# Nanobody mutations against a STAS domain protein

The binder covers a surface of helix and loop on a STAS domain-containing protein from Rhodospirillales. A helix presents nonpolar side chains beside acidic ones, and neighboring loops offer a tyrosine ring and exposed backbone.

Target sequence: MKYQVSEKGNTATARISGQMTFSDRGEVSGLALALTRGNLPEIVVDLSAVEYIDSAGLGVLLILREAAQEKGRTITLTGMTGSVKEVLDLACFDTLFTFKS

Starting nanobody (VHH): EVQLVESGGGLVQPGGSLRLSCAASGRTSGILRAGWFRQAPGKGRELVASIDVDTGTTYYPDSVEGRFTISRDNAKRMVYLQMNSLRAEDTAVYYCAAIVELRNGFLLAYWGQGTQVTVSS

Predicted starting complex, target first:
Amino acid sequence: MKYQVSEKGNTATARISGQMTFSDRGEVSGLALALTRGNLPEIVVDLSAVEYIDSAGLGVLLILREAAQEKGRTITLTGMTGSVKEVLDLACFDTLFTFKS
Amino acid sequence: EVQLVESGGGLVQPGGSLRLSCAASGRTSGILRAGWFRQAPGKGRELVASIDVDTGTTYYPDSVEGRFTISRDNAKRMVYLQMNSLRAEDTAVYYCAAIVELRNGFLLAYWGQGTQVTVSS
Repeated sequence: MKYQVSEKGNTATARISGQMTFSDRGEVSGLALALTRGNLPEIVVDLSAVEYIDSAGLGVLLILREAAQEKGRTITLTGMTGSVKEVLDLACFDTLFTFKS
Repeated sequence: EVQLVESGGGLVQPGGSLRLSCAASGRTSGILRAGWFRQAPGKGRELVASIDVDTGTTYYPDSVEGRFTISRDNAKRMVYLQMNSLRAEDTAVYYCAAIVELRNGFLLAYWGQGTQVTVSS
């Protein structure tokens, strides 16, 4: 999983690219820390460059949501298209995250 | 590699009931979650029920809670939607969908062709 974290205004954004997955717990913990250490109230996960997701990838999103909730922050998924959007819709992720196009 | 075929749609009066069926064929061992979506004319597609195939855990949005029931029969590779207390606002094309884990581990959603449900007096 490749990602870049940026901060602008009140928002910390992780832009993820390629395949949404992980093989190492430290990778996910590092992303959660990067998104939350700036103490910004809004977290965005940008999935526009993600072509495919697996079960571990769904797990990453849930871990990030848990980290955001522990800090009282909002979390939004944006940019998902194609098969990723369809999988997330069927998995009811819109009940767990805010979706923006 | 997975095919989904809906049946059971039709015309029904307000307050009536209808049961939709979804038959899965092909490589069905990879199905992780199944559900029903609907799309009314001029509107987006919305989830109305979903079920985890292994645990049986279900989800319903508020608009259908208490009126719709999703169930599955894994041995027969079937998913059902029992719709009770139907209202005109339930008129839509209903689609069966499933999340399938491919052999390479990636997830895809597969869709049926849809079945029309019309609630009218």

Residues are numbered sequentially along each chain, not by an antibody scheme. At the start, the binder's CDR3 reaches from target Y52 and I53 to the helical stretch from E86 to A91, which binder framework residues F37 and W111 also touch. All structures and changes in binding described here are computed, not measured. Each mutant is compared with its parent, the best design up to that point.

## 1. L107V

L107V, in CDR3, is strongly disfavored by the calculation. Binder L107 forms a backbone-to-backbone hydrogen bond with target I53 and rests against target D54, L58 and V87. With valine, no reliable binding arrangement emerges. The shorter, beta-branched side chain may fail to reach the nonpolar surface while keeping the backbones paired. Leucine stays.

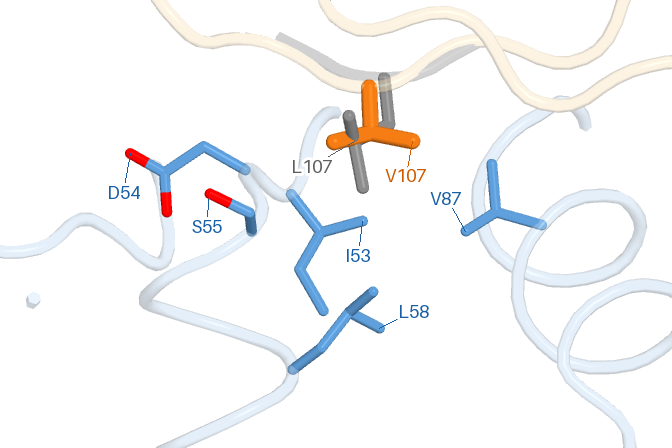
L107V near target I53, D54, L58 and V87, with the old side chain in gray, the new one in orange and target residues in blue. Only one of the repeated predictions is pictured each time, with dashes for its possible hydrogen bonds; the text goes by what most predictions agree on, which may be fewer bonds.

## 2. L108R

The CDR3 mutant L108R comes out ahead in the prediction and becomes the parent. The leucine lies against target Y52, whereas the arginine only grazes target V87. Meanwhile, binder F106 gains contacts with target I53 and D54. The benefit may come from how the loop settles, with a charged residue comfortable in solvent at a position that makes little contact.

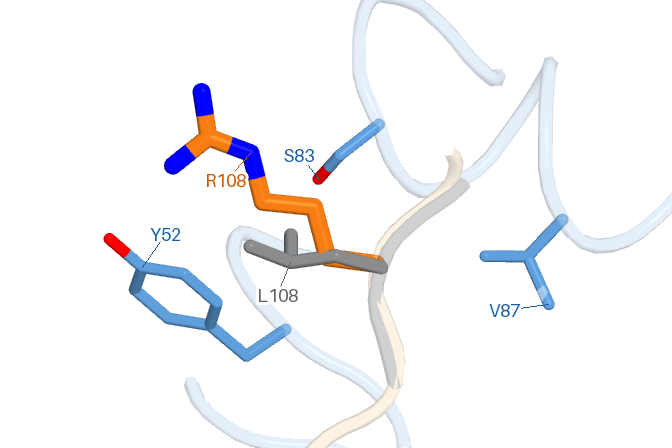
L108R with target Y52, S83 and V87.

## 3. I99F

Predicted affinity is much lower with I99F in CDR3. Binder I99 sits against V87, L90 and A91, a nonpolar patch on the target helix, and the mutant cannot be placed on the target with confidence. Phenylalanine is also hydrophobic, so the size and shape of its rigid ring are the likely problem. The parent is kept.

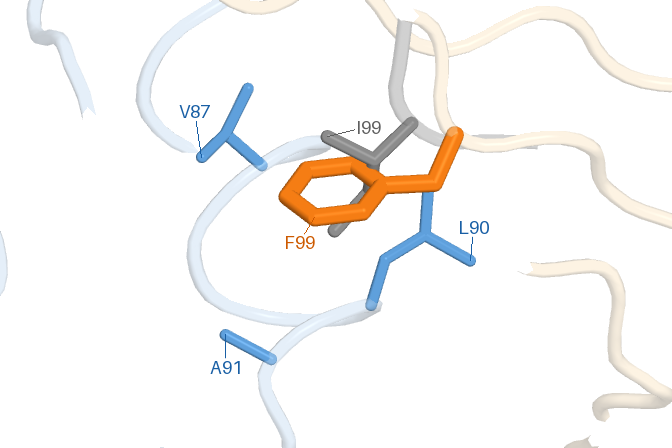
I99F beside target V87, L90 and A91.

## 4. A109R

A109R, near the end of CDR3, comes out far behind in the prediction and is dropped. The alanine touches target E86, which might seem a natural partner for arginine, yet the mutant yields no dependable complex. There is probably too little room against the helix for such a long, charged side chain.

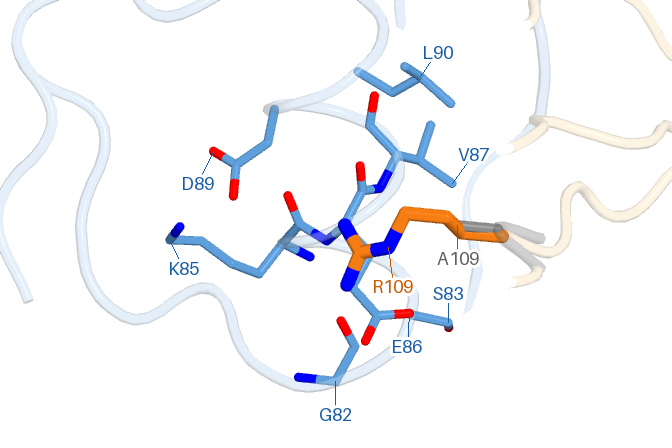
A109R laid onto the parent's pose, near target S83, E86, V87 and L90.

## 5. F106I

F106I in CDR3 leaves predicted affinity about the same. The phenylalanine contacts target Q19, Y52, I53 and D54, while isoleucine keeps only Y52. A hydrogen bond from binder R33 to the backbone of target L90 also disappears. These losses cost surprisingly little, perhaps because nonpolar contact with Y52 is what matters most here. The parent retains F106.

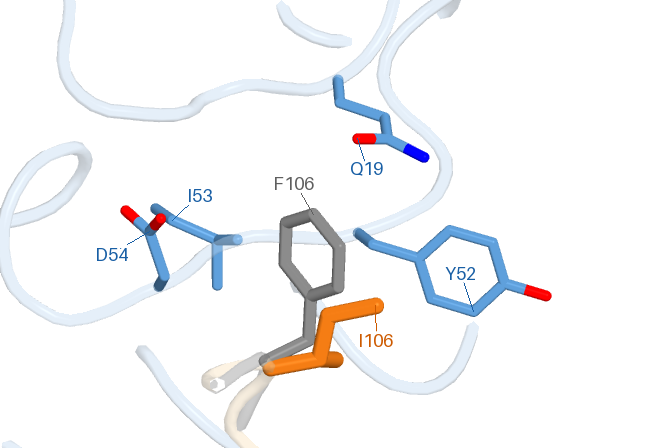
F106I with target Q19, Y52, I53 and D54.

## 6. G30A

The calculation favors G30A in CDR1, and it joins L108R in the parent. Neither glycine nor alanine makes lasting contact with the target, so contacts do not explain the gain. Alanine restricts the backbone more than glycine does and might steady the loop.

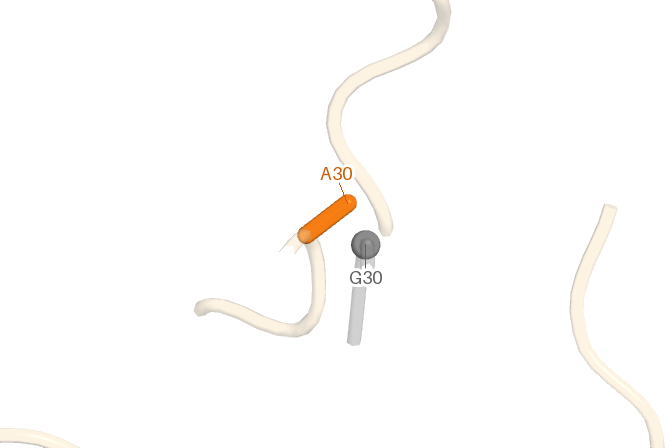
G30A, with no target residue close enough to be drawn.

## 7. I99G

With I99G in CDR3, predicted affinity is lower. Removing the side chain reduces the packing against target V87, L90 and A91 to a glancing touch on L90. This presumably leaves the nonpolar patch poorly covered, and glycine may also loosen the loop. Isoleucine is kept.

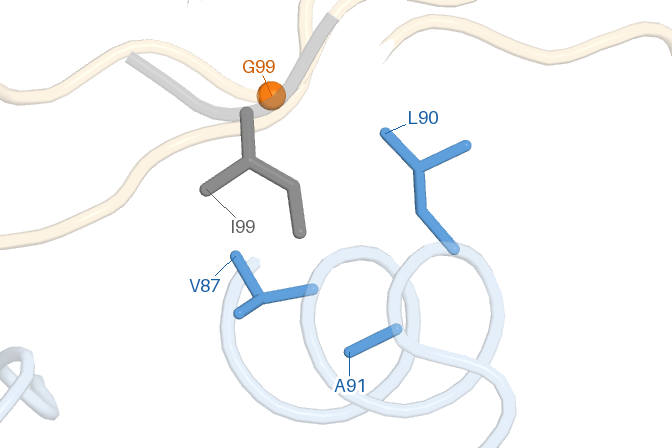
I99G facing target V87, L90 and A91.

## 8. I99Y

I99Y, at the same CDR3 position, is heavily disfavored by the calculation and is not kept. Tyrosine still touches target V87, L90 and A91, but binder F106 loses its contact with target D54. As with phenylalanine, an aromatic ring seems to fit badly here: reaching the same target residues does not guarantee packing well against them.

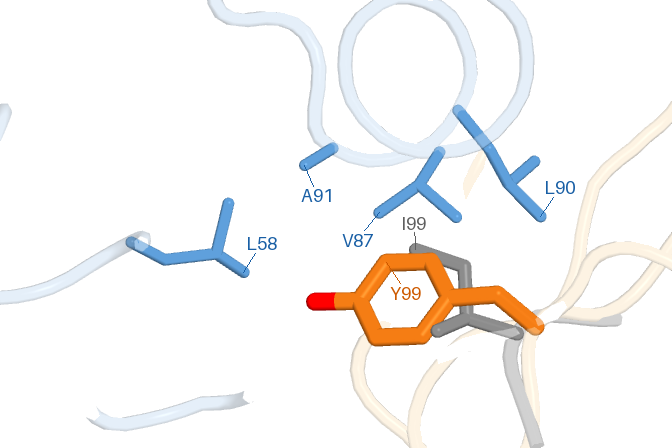
I99Y among target L58, V87, L90 and A91.

## 9. T55S

The CDR2 mutant T55S comes out roughly level with the parent in the prediction. Neither residue engages the target consistently. Serine keeps the hydroxyl and gives up a methyl group that apparently matters little. The parent is unchanged.

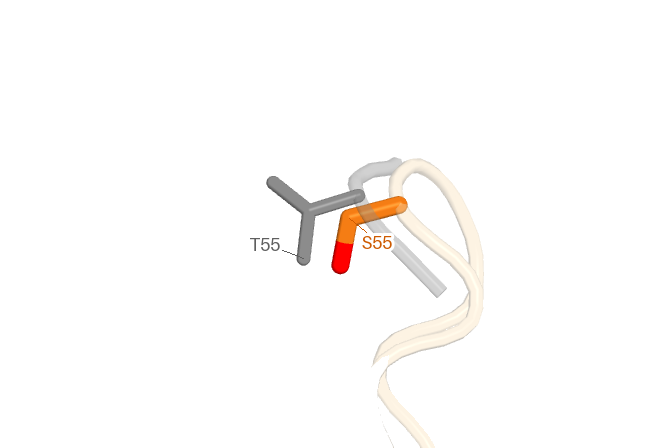
T55S, with no target residue near enough to show.

## 10. A109Y

Predicted affinity is far lower for A109Y in CDR3. Where alanine fits against target E86, tyrosine leaves the binder without a well-defined position on the target. Tyrosine and arginine differ chemically but are both large, which points to limited space at this site. The mutation is discarded.

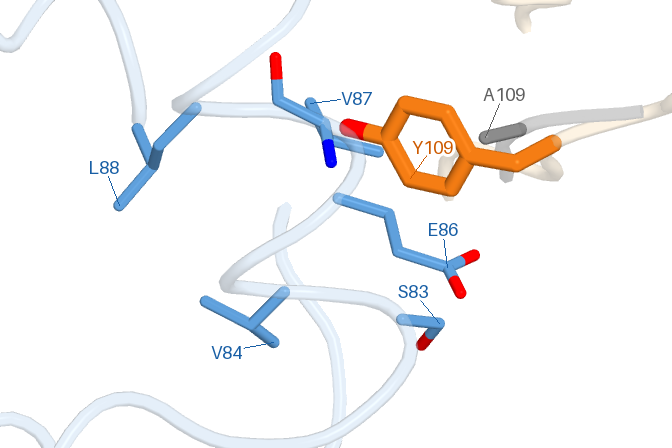
A109Y laid onto the parent's pose, near target S83, E86 and V87.

## 11. R33K

R33K in CDR1 is neither favored nor disfavored to any clear degree by the calculation. Arginine donates a hydrogen bond to the backbone of target L90, while lysine instead leans on target A91. The positive charge is preserved, and the exchange of contacts appears roughly even. R33 remains in the parent.

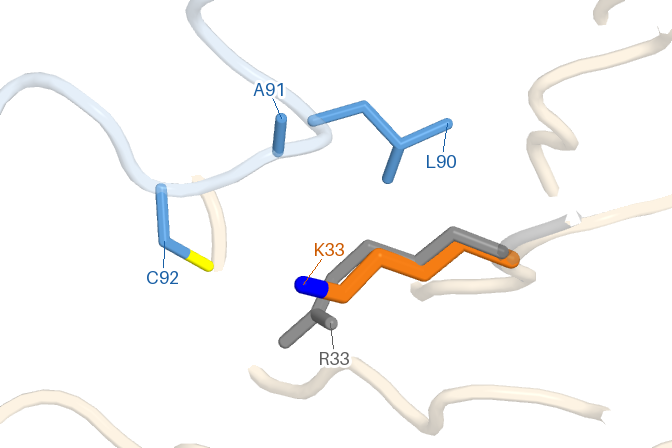
R33K beside target L90, A91 and C92.

## 12. S50W

In CDR2, S50W comes out far behind in the prediction. Serine lightly brushes target L90 and C92, and tryptophan, for all its size, brushes only C92. Binder R33 gains a hydrogen bond to the backbone of target A91, and binder L47 and A97 pick up target C92 and L90, respectively. However, binder Y59 loses target C92 and T95, and binder W111 no longer packs against target E86. The bulky ring probably shifts the interface into a poorer fit, and serine stays.

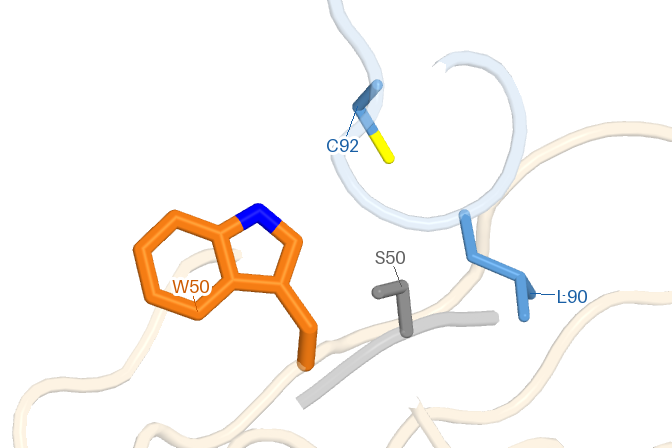
S50W with target L90 and C92.

## 13. A109V

Predicted affinity is higher with A109V in CDR3, which is carried forward alongside G30A and L108R. Valine keeps alanine's contact with target E86 and extends to target V87 and L90, although binder F106 gives up target I53 and D54. The compact branched side chain seems to fill nonpolar space against the helix without the crowding suspected for arginine and tyrosine.

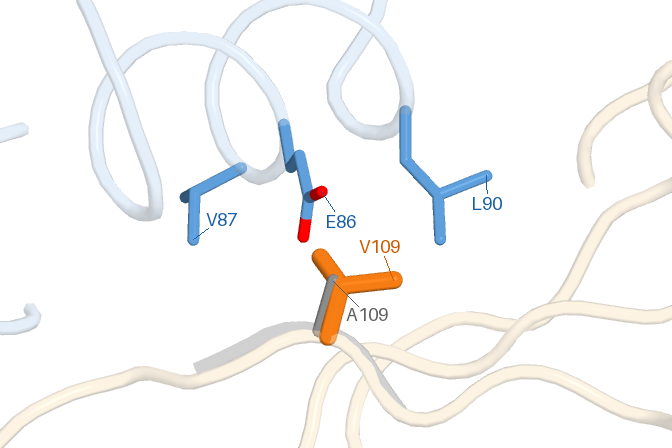
A109V next to target E86, V87 and L90.

## 14. V109F

The calculation strongly disfavors V109F in CDR3. Valine's packing against target E86, V87 and L90 gives way to a complex too uncertain to interpret. Phenylalanine lacks tyrosine's hydroxyl and also fares poorly, suggesting that the ring itself is too large. Valine is retained.

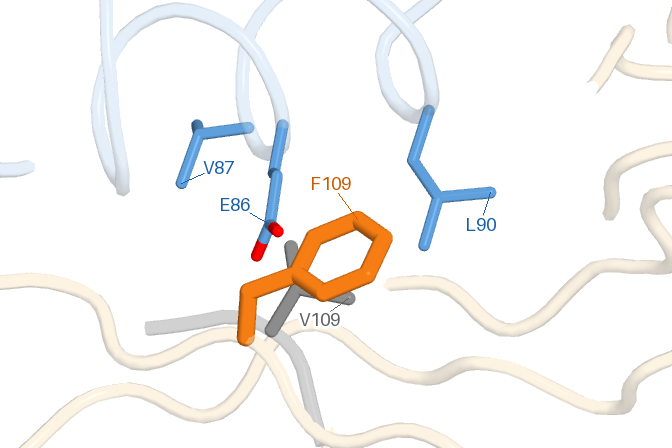
V109F laid onto the parent's pose, with target E86, V87 and L90.

## 15. V109R

V109R puts the mutant far behind its parent in the prediction. Valine at this CDR3 position nestles against target E86, V87 and L90, while arginine again gives no trustworthy binding arrangement. The nearby acidic residues apparently cannot compensate for placing a long, charged group in a tight, partly nonpolar site. The parent stands.

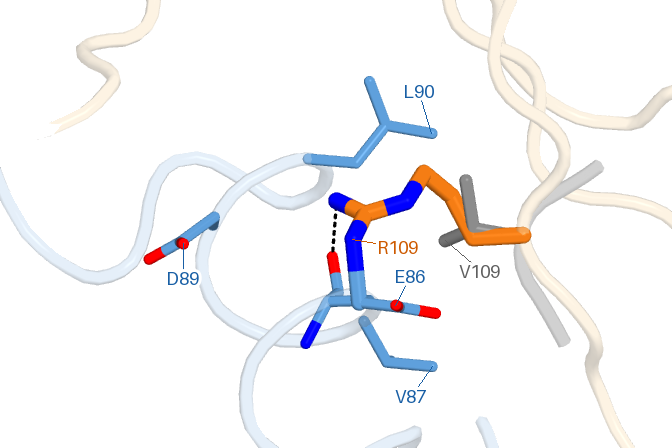
V109R near target E86, V87, D89 and L90.

## 16. S29D

Predicted affinity is essentially unchanged by S29D in CDR1. Neither serine nor aspartate holds a contact with the target, which may be why the added charge is tolerated. Binder F106 regains contact with target I53 to no evident benefit, and the mutation is not carried forward.

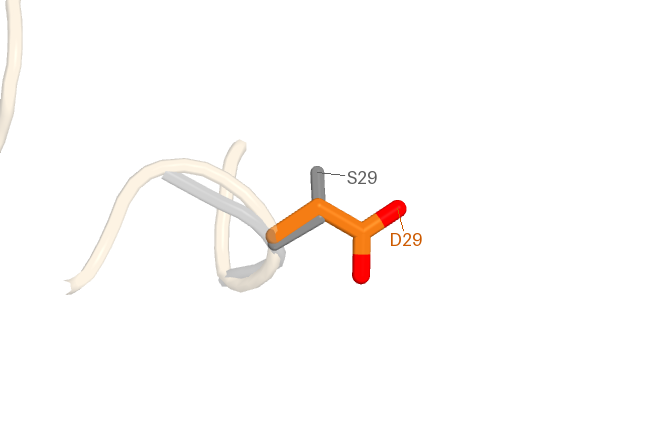
S29D, with no target residue within drawing range.

## 17. I99V

The CDR3 mutation I99V is disfavored by the calculation. Isoleucine spans target V87, L90 and A91, but valine reaches only L90. The salt bridge from binder R45 to target E86 is also lost, as is the hydrogen bond from binder S50 to the backbone of target L90. Removing even a single carbon seems to underfill the patch and disturb neighboring contacts. The parent keeps I99.

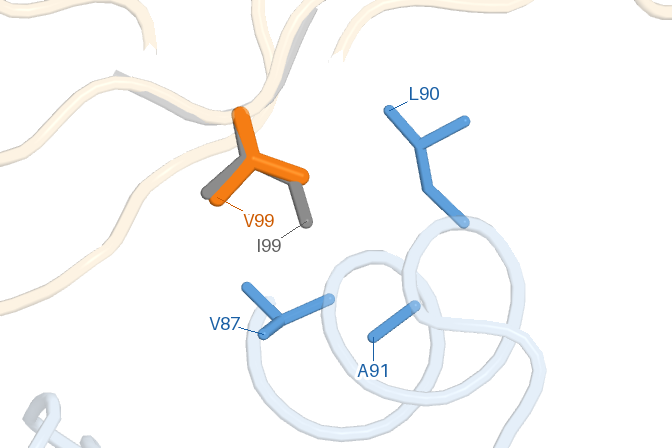
I99V alongside target V87, L90 and A91.

## The final design

The best design overall carries G30A, L108R and A109V, and it comes out far ahead of the starting nanobody in the prediction, with a confidently modelled interface.

Final sequence: EVQLVESGGGLVQPGGSLRLSCAASGRTSAILRAGWFRQAPGKGRELVASIDVDTGTTYYPDSVEGRFTISRDNAKRMVYLQMNSLRAEDTAVYYCAAIVELRNGFLRVYWGQGTQVTVSS

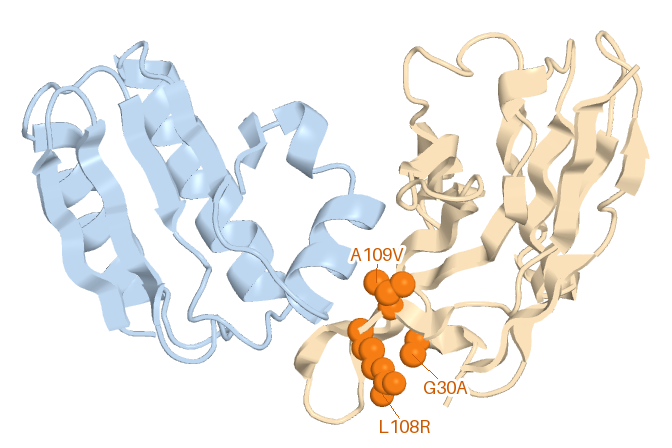
The whole final complex, with the target in pale blue, the binder in pale orange and the side chains changed by G30A, L108R and A109V as orange spheres.

## What this target wants from a binder

The predictions favor closely fitted aliphatic side chains against target V87, L90 and A91. At binder position 99, isoleucine does better than smaller residues and much better than aromatic ones. At binder position 109, valine improves on alanine. Binder position 107 favors leucine over valine, combining contact with target L58 and V87 with a backbone hydrogen bond to target I53.

Around this core in the final model, binder F37 lies against target D89 and L90, binder Y59 touches target C92, and binder R45 and W111 engage target E86 through a salt bridge and a hydrogen bond, respectively. These positions are not mutated, so their individual worth is untested. The small binder S50 hydrogen-bonds to the backbone of target L90.

Elsewhere on the binder, the calculation favors arginine at 108 and alanine at 30, probably for indirect reasons. It accepts phenylalanine or isoleucine at 106, arginine or lysine at 33, and the small polar substitutions tried at 29 and 55. The predictions argue against shortening binder I99 or L107, and against excess bulk facing the helix: aromatic rings at 99 or 109, tryptophan at 50, and arginine at 109, despite the acidic target residue beside it.